Substitutions in a nanobody against a phage tail assembly chaperone

The target is a Pseudomonas phage tail assembly chaperone, possibly a single domain of it: MTVKYAVFGEDGVLKSRLVKGIHEIPEAAMEVSESLWLRMTQETDGVWRLLADGTVEKTPLPPVATEVVIEAERAWRDGQMHLTQWLVDRHRDEQESTAMTLTPSEFAELQAFRQALRSWPQMPGFPHAQTRPAPPPWLFQQVE

The starting binder is a nanobody (VHH) of 112 residues: EVQLVESGGGLVQAGGSLRLSCVASGITIRRIVMAWYRQPPGNERDWVATIFGKRKTYADSVKGRFTVSRDNAKNTLYLQMNSLEPEDTATYYCWDRKHDIWGQGTLVTVSS

A model of the two together, with the target as the first chain:
């Protein structure tokens, strides 16, 4: 098995995980067991620390401030408005021609979604991401 | 096979000094976190000192009196114990963090 390493900062907090033969191994890097290396790689629900007594533990993540979450959800909403603006602009321009990209029903769904986005900061589920307005299915036409 | 063998323990008068050694085989200790622990008679193991890279940390009870060090060429961990007190009487163990392996211990007895 390839030798695994970790680098901890002066505060004991894990900075990086390294593999011999793939990464350059700095002088400060310490060898760690395969199981510990995997845990530190896979378990991201905490901050990994090397303690004074040489043990390594996972400590709880610091809480995210409520205002940071609110600002992130406002940014998401603004991004969705921006990303969908071109569809509104195209539909408006196409009303002066015989070729339409969106059906009247699809345009109505788009406008309903955009109205939900405008109202998102006032909705009871805000700022919980799992309660975001859902886009119309046709807006994301990606197939796996 | 990884093995750690401590030596250097013995009987010493209060105020005296001893140097413990921990010779490692089956591994190279240069980049491994190593530590000294001690077990006083009838008590649990207590942490004494840790070395990793260039960093050294010590339990409050031994700070200023004990020094941990490493000789990478000899693959050996040392504990220099100065100003020994009867409360330092214990079996001393070295520990390899990576493999979670302990030596068999070396007894230090400090007489008044």

The site consists mostly of loops and strands. One target loop runs from I25 to S33 and includes the acidic E27 and E31 and the nonpolar M30. A second stretch runs from L50 to V56, with A52 and D53 in a loop between strand residues, and target Y5, F8 and G9 also lie at the site. Both chains are numbered sequentially, so the nanobody's positions follow no antibody numbering scheme.

Every structure here is a prediction, and every statement about binding is inferred from those predictions, with nothing measured. Each trial makes a substitution in the running best, initially the starting binder, and is compared with it.

The first trial, F52L in CDR2, leaves computed binding about the same. The binder's phenylalanine rests against target L50, whereas leucine rests against target M30. One nonpolar contact is exchanged for another, which may explain the even result, and the running best keeps F52.

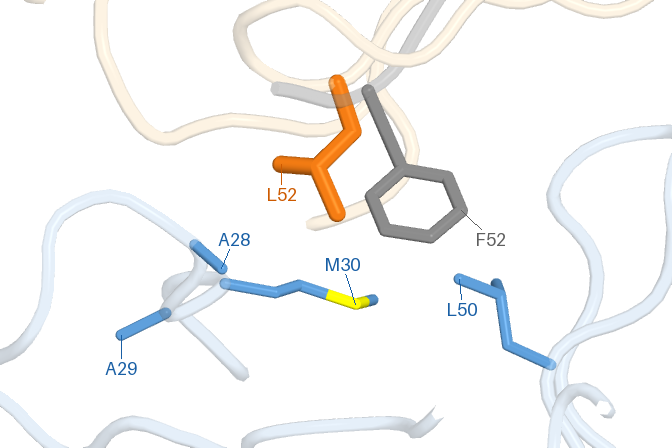
F52L is shown near target A28, A29, M30 and L50, with the old side chain gray, the new one orange and target residues blue. The close-ups each come from a single predicted structure, whose polar contacts are dashed; the text follows the consensus of the predictions, so the two can differ.

Trial 2, R31F in CDR1, is disfavored by the calculation. Binder R31 packs against target Y5 and E27, forms a salt bridge with E27, and hydrogen-bonds to the backbone of P26, E27 and A29. Its own backbone pairs with that of target E31. The variant cannot be placed on the target with confidence, plausibly because a phenyl ring supplies neither the charge nor the hydrogen-bond donors of arginine.

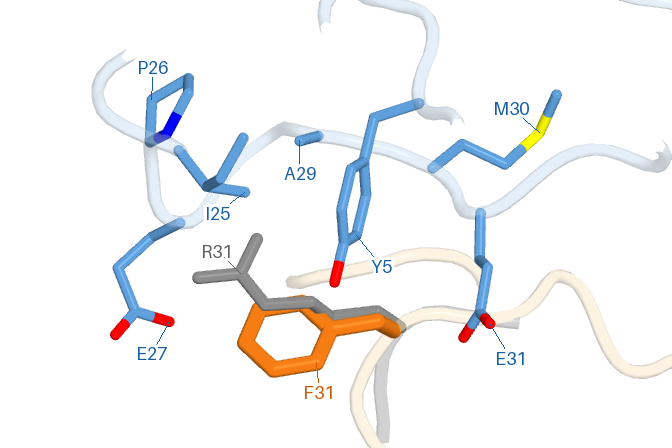
R31F is shown with target Y5, I25, P26, E27, A29, M30 and E31.

In trial 3, V33H in CDR1 is predicted to diminish binding. The binder's valine lies against target M30 and G54, a nonpolar side chain and a residue with no side chain at all. Histidine yields no reliable complex, and a polar ring may be a poor match for that surface.

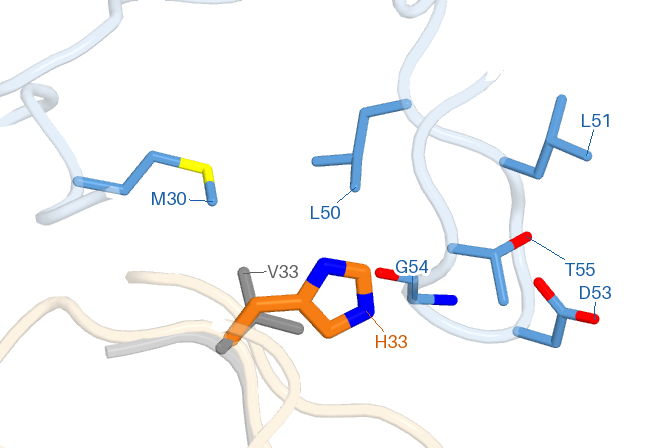
V33H, laid onto the earlier design's pose, is shown with target M30, L50, L51, D53, G54 and T55.

For I32V in CDR1, trial 4, the predicted effect is neutral. Isoleucine and valine both pack against target E31, so the extra carbon of isoleucine appears to contribute little. The running best retains I32.

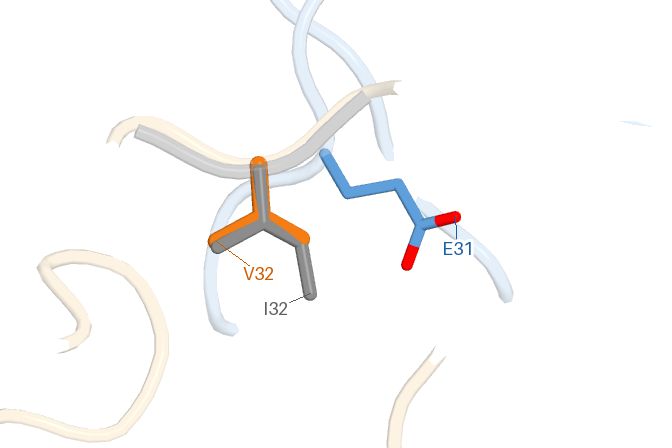
I32V is shown beside target E31.

Computed binding goes down in trial 5 with K98Q, in CDR3. The binder's lysine lies along target E31 and V32 and makes a salt bridge with E31, while the glutamine variant has no dependable pose. Glutamine is polar but neutral, so it probably gives up the salt bridge without offering anything in return.

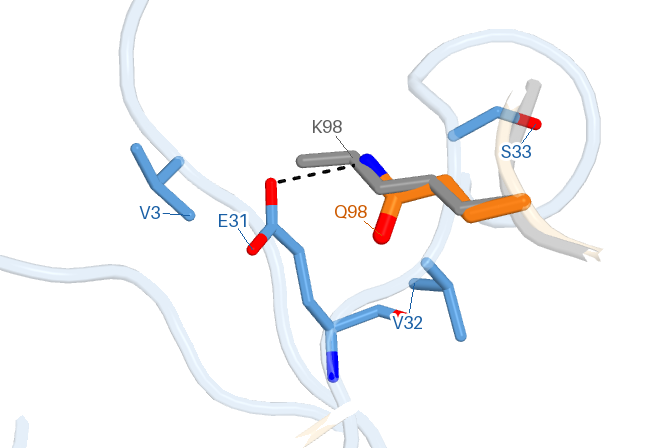
K98Q is shown with target V3, E31, V32 and S33.

Trial 6 tests R31L, and the predicted effect is negative. The model no longer settles on a binding arrangement. Leucine could in principle pack against target Y5, but like phenylalanine it has no side-chain group to bond with E27 or the backbone carbonyls around it.

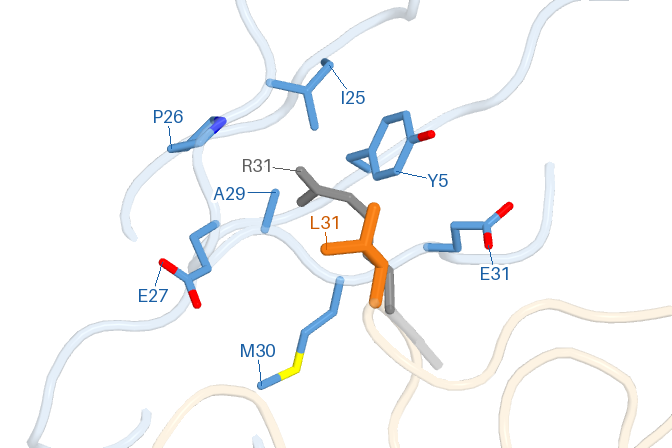
R31L is shown among target Y5, I25, P26, E27, A29, M30 and E31.

The calculation disfavors W95Y, the CDR3 substitution of trial 7. The binder's tryptophan covers target G54 and T55, and with tyrosine the placement becomes uncertain. Glycine leaves the backbone accessible to a flat ring, and the broad indole may cover this strand in a way that a smaller ring cannot.

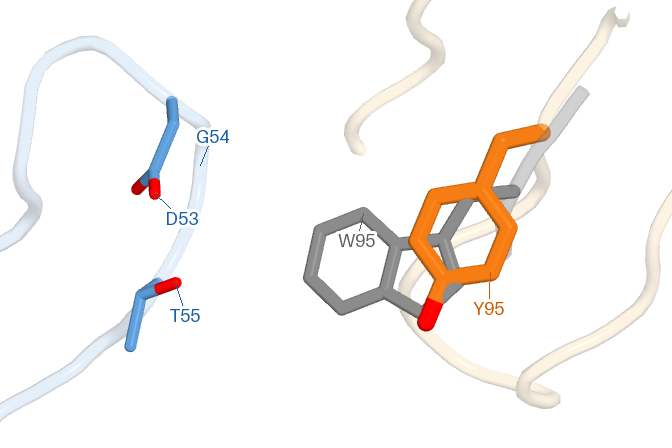
W95Y is shown next to target D53, G54 and T55.

With R31K in trial 8, computed binding goes down, and no trustworthy pose emerges. Lysine keeps the positive charge, so charge alone seems insufficient here. Arginine ends in a planar guanidinium group that can donate hydrogen bonds to several acceptors at once, and the compact amine of lysine probably cannot reproduce that arrangement along the target loop.

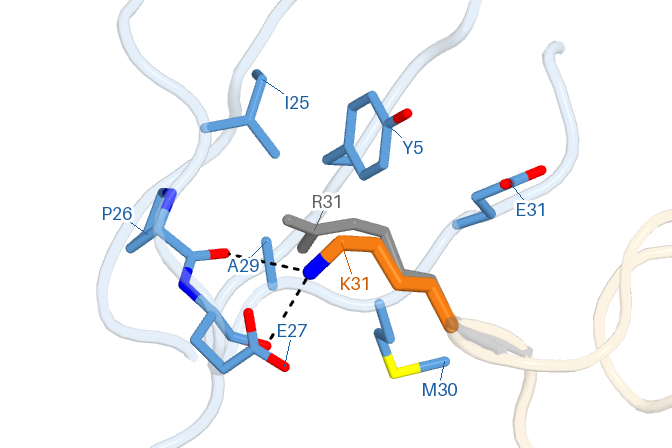
R31K is shown with target Y5, I25, P26, E27, A29, M30 and E31.

Trial 9, V33S, is predicted to diminish binding. Serine removes most of the nonpolar surface that valine presents to target M30 and G54, and the complex is not confidently modelled. Since a small polar residue and the larger histidine both fare poorly, polarity is a likelier common cause than size.

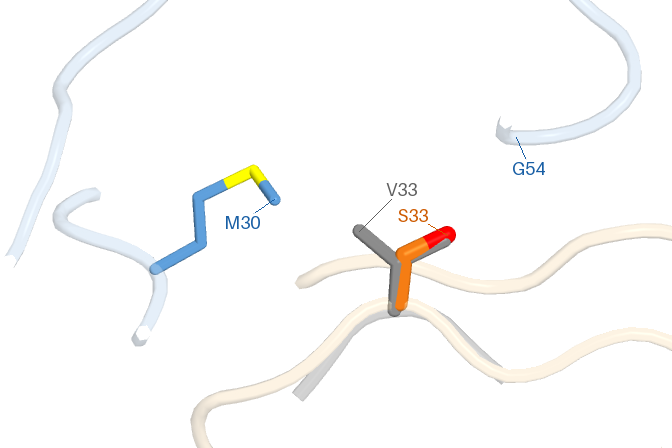
V33S, superimposed on the earlier design's pose, is shown with target M30 and G54.

T50I in CDR2, trial 10, has a negative predicted effect. The binder's threonine hydrogen-bonds to the backbone of target A52 and D53 and packs against D53. Isoleucine has the same kind of branching but is larger and lacks the hydroxyl. No reliable pose is found, which could reflect lost hydrogen bonds, crowding or both.

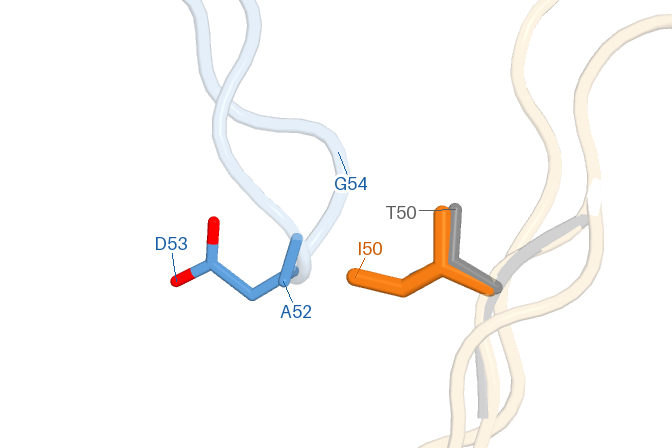
T50I, placed on the earlier design's pose, is shown with target A52, D53 and G54.

Trial 11, K98L, is predicted to boost binding. Leucine gives up the salt bridge with target E31, but it still packs against E31 and V32 and now also touches S33. Binder R97 additionally gains packing against target G54. A salt bridge at a protein surface competes with water and often contributes little, so broader nonpolar contact may more than repay its loss, an exchange that glutamine is less able to make. The K98L design becomes the running best.

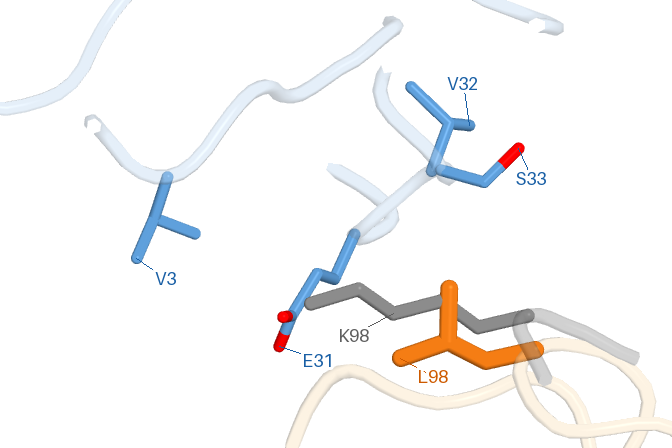
K98L is shown with target V3, E31, V32 and S33.

In trial 12, L98V is disfavored by the calculation. Leucine spans target E31, V32 and S33, whereas valine leaves the binder without a well-defined placement. Valine is shorter and branches next to the backbone, so the position seems to need reach as well as nonpolar character.

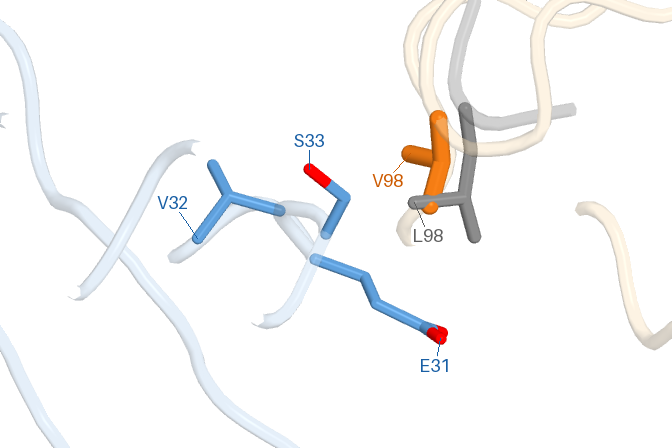
L98V is shown beside target E31, V32 and S33.

Trial 13 makes F52L in the binder that now carries L98, and computed binding goes up by a large margin. In this background the phenylalanine touches target A29, M30 and L50, while leucine touches only M30. Binder R31 trades its hydrogen bond to the backbone of target A29 for packing against that residue, and binder R97 loses contact with target V56.

These contacts do not readily explain so large a gain, although the smaller side chain may let the binder settle differently against the loop. The same substitution was neutral in the first trial, so its predicted value depends on the rest of the sequence. The running best now carries F52L+K98L.

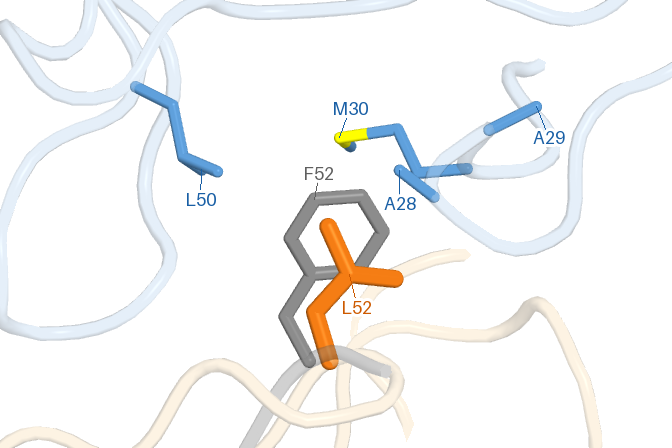
F52L is shown with target A28, A29, M30 and L50.

T57S in CDR2, trial 14, makes little difference to computed binding. The binder's threonine packs against target A52 and hydrogen-bonds to its backbone, while serine keeps only the packing. That hydrogen bond appears dispensable, and the running best keeps T57.

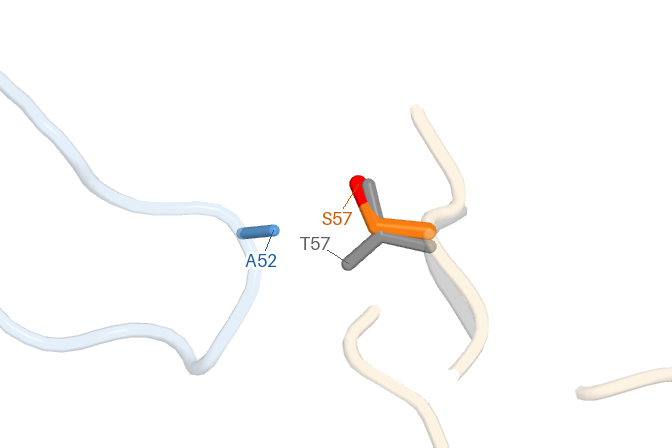
T57S is shown next to target A52.

Trial 15 applies L98V to the binder with L52, and the predicted effect is strongly negative. Once more, leucine's contacts with target E31, V32 and S33 give way to an uncertain complex. The gain at binder position 52 evidently does not make up for a shorter side chain at 98.

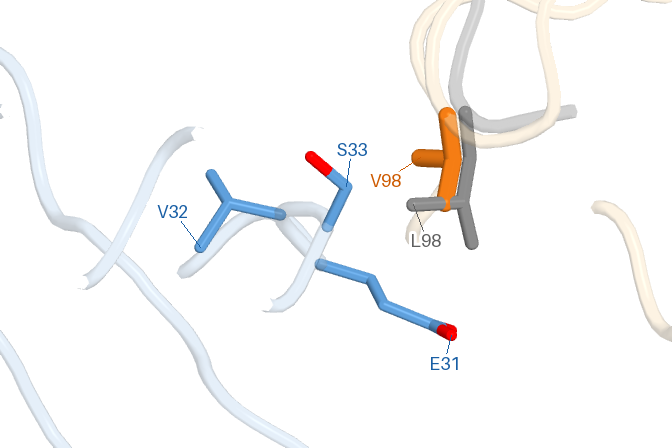
L98V is shown with target E31, V32 and S33.

Computed binding goes down sharply with L98E in trial 16, and the model finds no convincing pose. Glutamate replaces leucine's nonpolar tip with a carboxylate at a position facing target E31. Poorer packing and repulsion between like charges are both plausible causes.

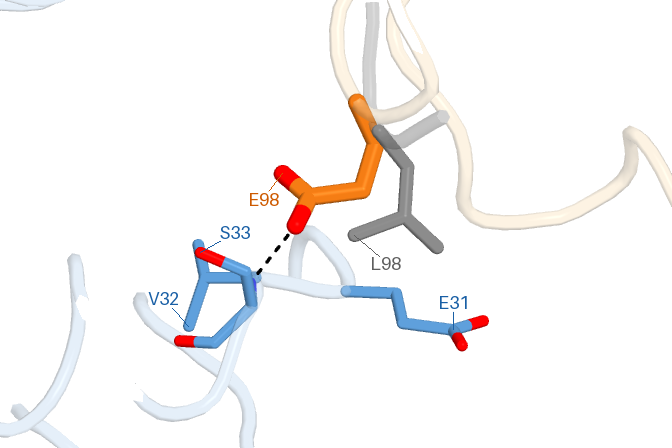
L98E is shown near target E31, V32 and S33.

Trial 17, R31E, is strongly disfavored by the calculation. In the running best, binder R31 packs against target Y5, I25 and A29, hydrogen-bonds to the backbone of I25 and P26, and forms a salt bridge with E27. The new glutamate packs against and hydrogen-bonds to Y5 and preserves the backbone pairing with target E31, but it loses the other contacts and brings its charge close to that same acidic residue.

The neighboring binder R30 also loses its salt bridge with target E27, while binder R97 regains contact with V56. The charge reversal seems to loosen the hold of CDR1 on the acidic loop by much more than the new contacts can offset.

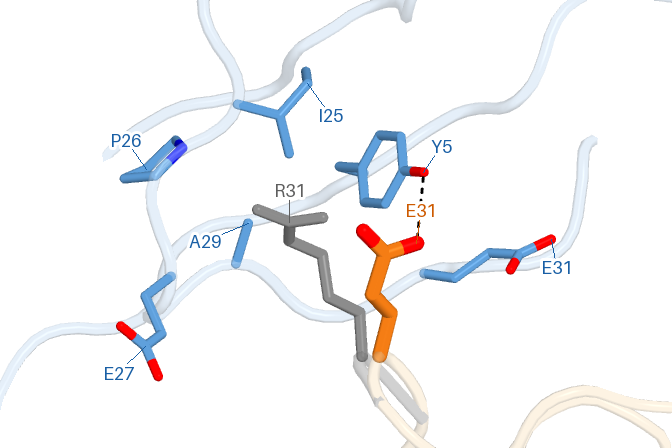
R31E is shown with target Y5, I25, P26, E27, A29 and E31.

Trial 18, V33L, is favored by the calculation. Leucine keeps valine's contacts with target M30 and G54 and extends to L50, although binder T50 stops packing against target D53. Unlike histidine or serine, it adds nonpolar surface, and it probably fills the space between M30 and L50 more completely. V33L joins the running best.

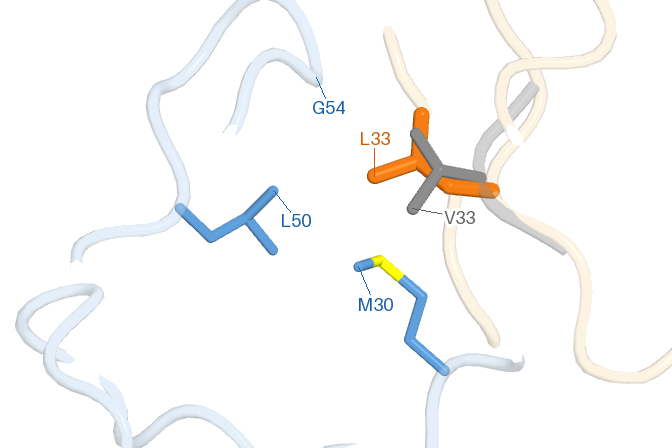
V33L is shown with target M30, L50 and G54.

The best design overall carries V33L+F52L+K98L. Its predicted binding is far better than that of the starting binder, and its modelled interface is moderately confident.

Its sequence is: EVQLVESGGGLVQAGGSLRLSCVASGITIRRILMAWYRQPPGNERDWVATILGKRKTYADSVKGRFTVSRDNAKNTLYLQMNSLEPEDTATYYCWDRLHDIWGQGTLVTVSS

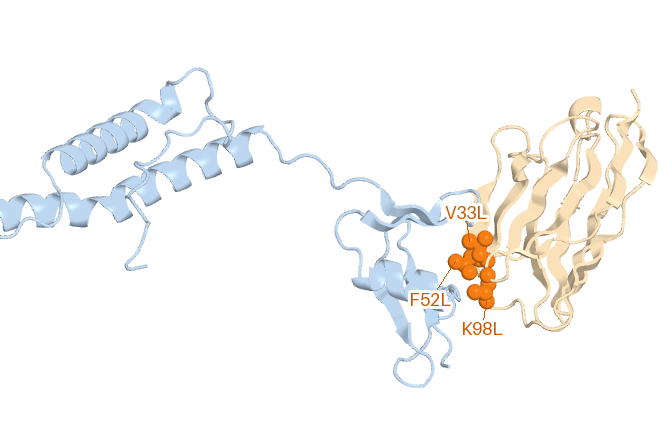
The whole final complex is shown with the target pale blue, the binder pale orange and the side chains that differ from the start as orange spheres.

For this target, the predictions favor a binder that combines polar anchors with well-fitted nonpolar side chains. Arginine is preferred at binder position 31, where it pairs with target E27 and bonds to the loop backbone, and phenylalanine, leucine, lysine and glutamate all do worse. Binder T50, bonded to the backbone of target A52, is preferred to isoleucine, and binder W95, over target G54, is preferred to tyrosine. Binder R30, Y37, W47, R55 and R97 also contact the target in the final model, but their importance is untested.

The calculation favors leucine at binder position 33 against target M30, L50 and G54, at 98 along target E31 to S33, and at 52 against target M30, the last shown only with L98 present. Binder positions 32 and 57 tolerate the slightly smaller valine and serine, respectively. The changes predicted to cost binding include polar residues at 33, valine or glutamine at 98, and, by a large margin, a negative charge at 31 or 98, where the binder faces the target's acidic loop.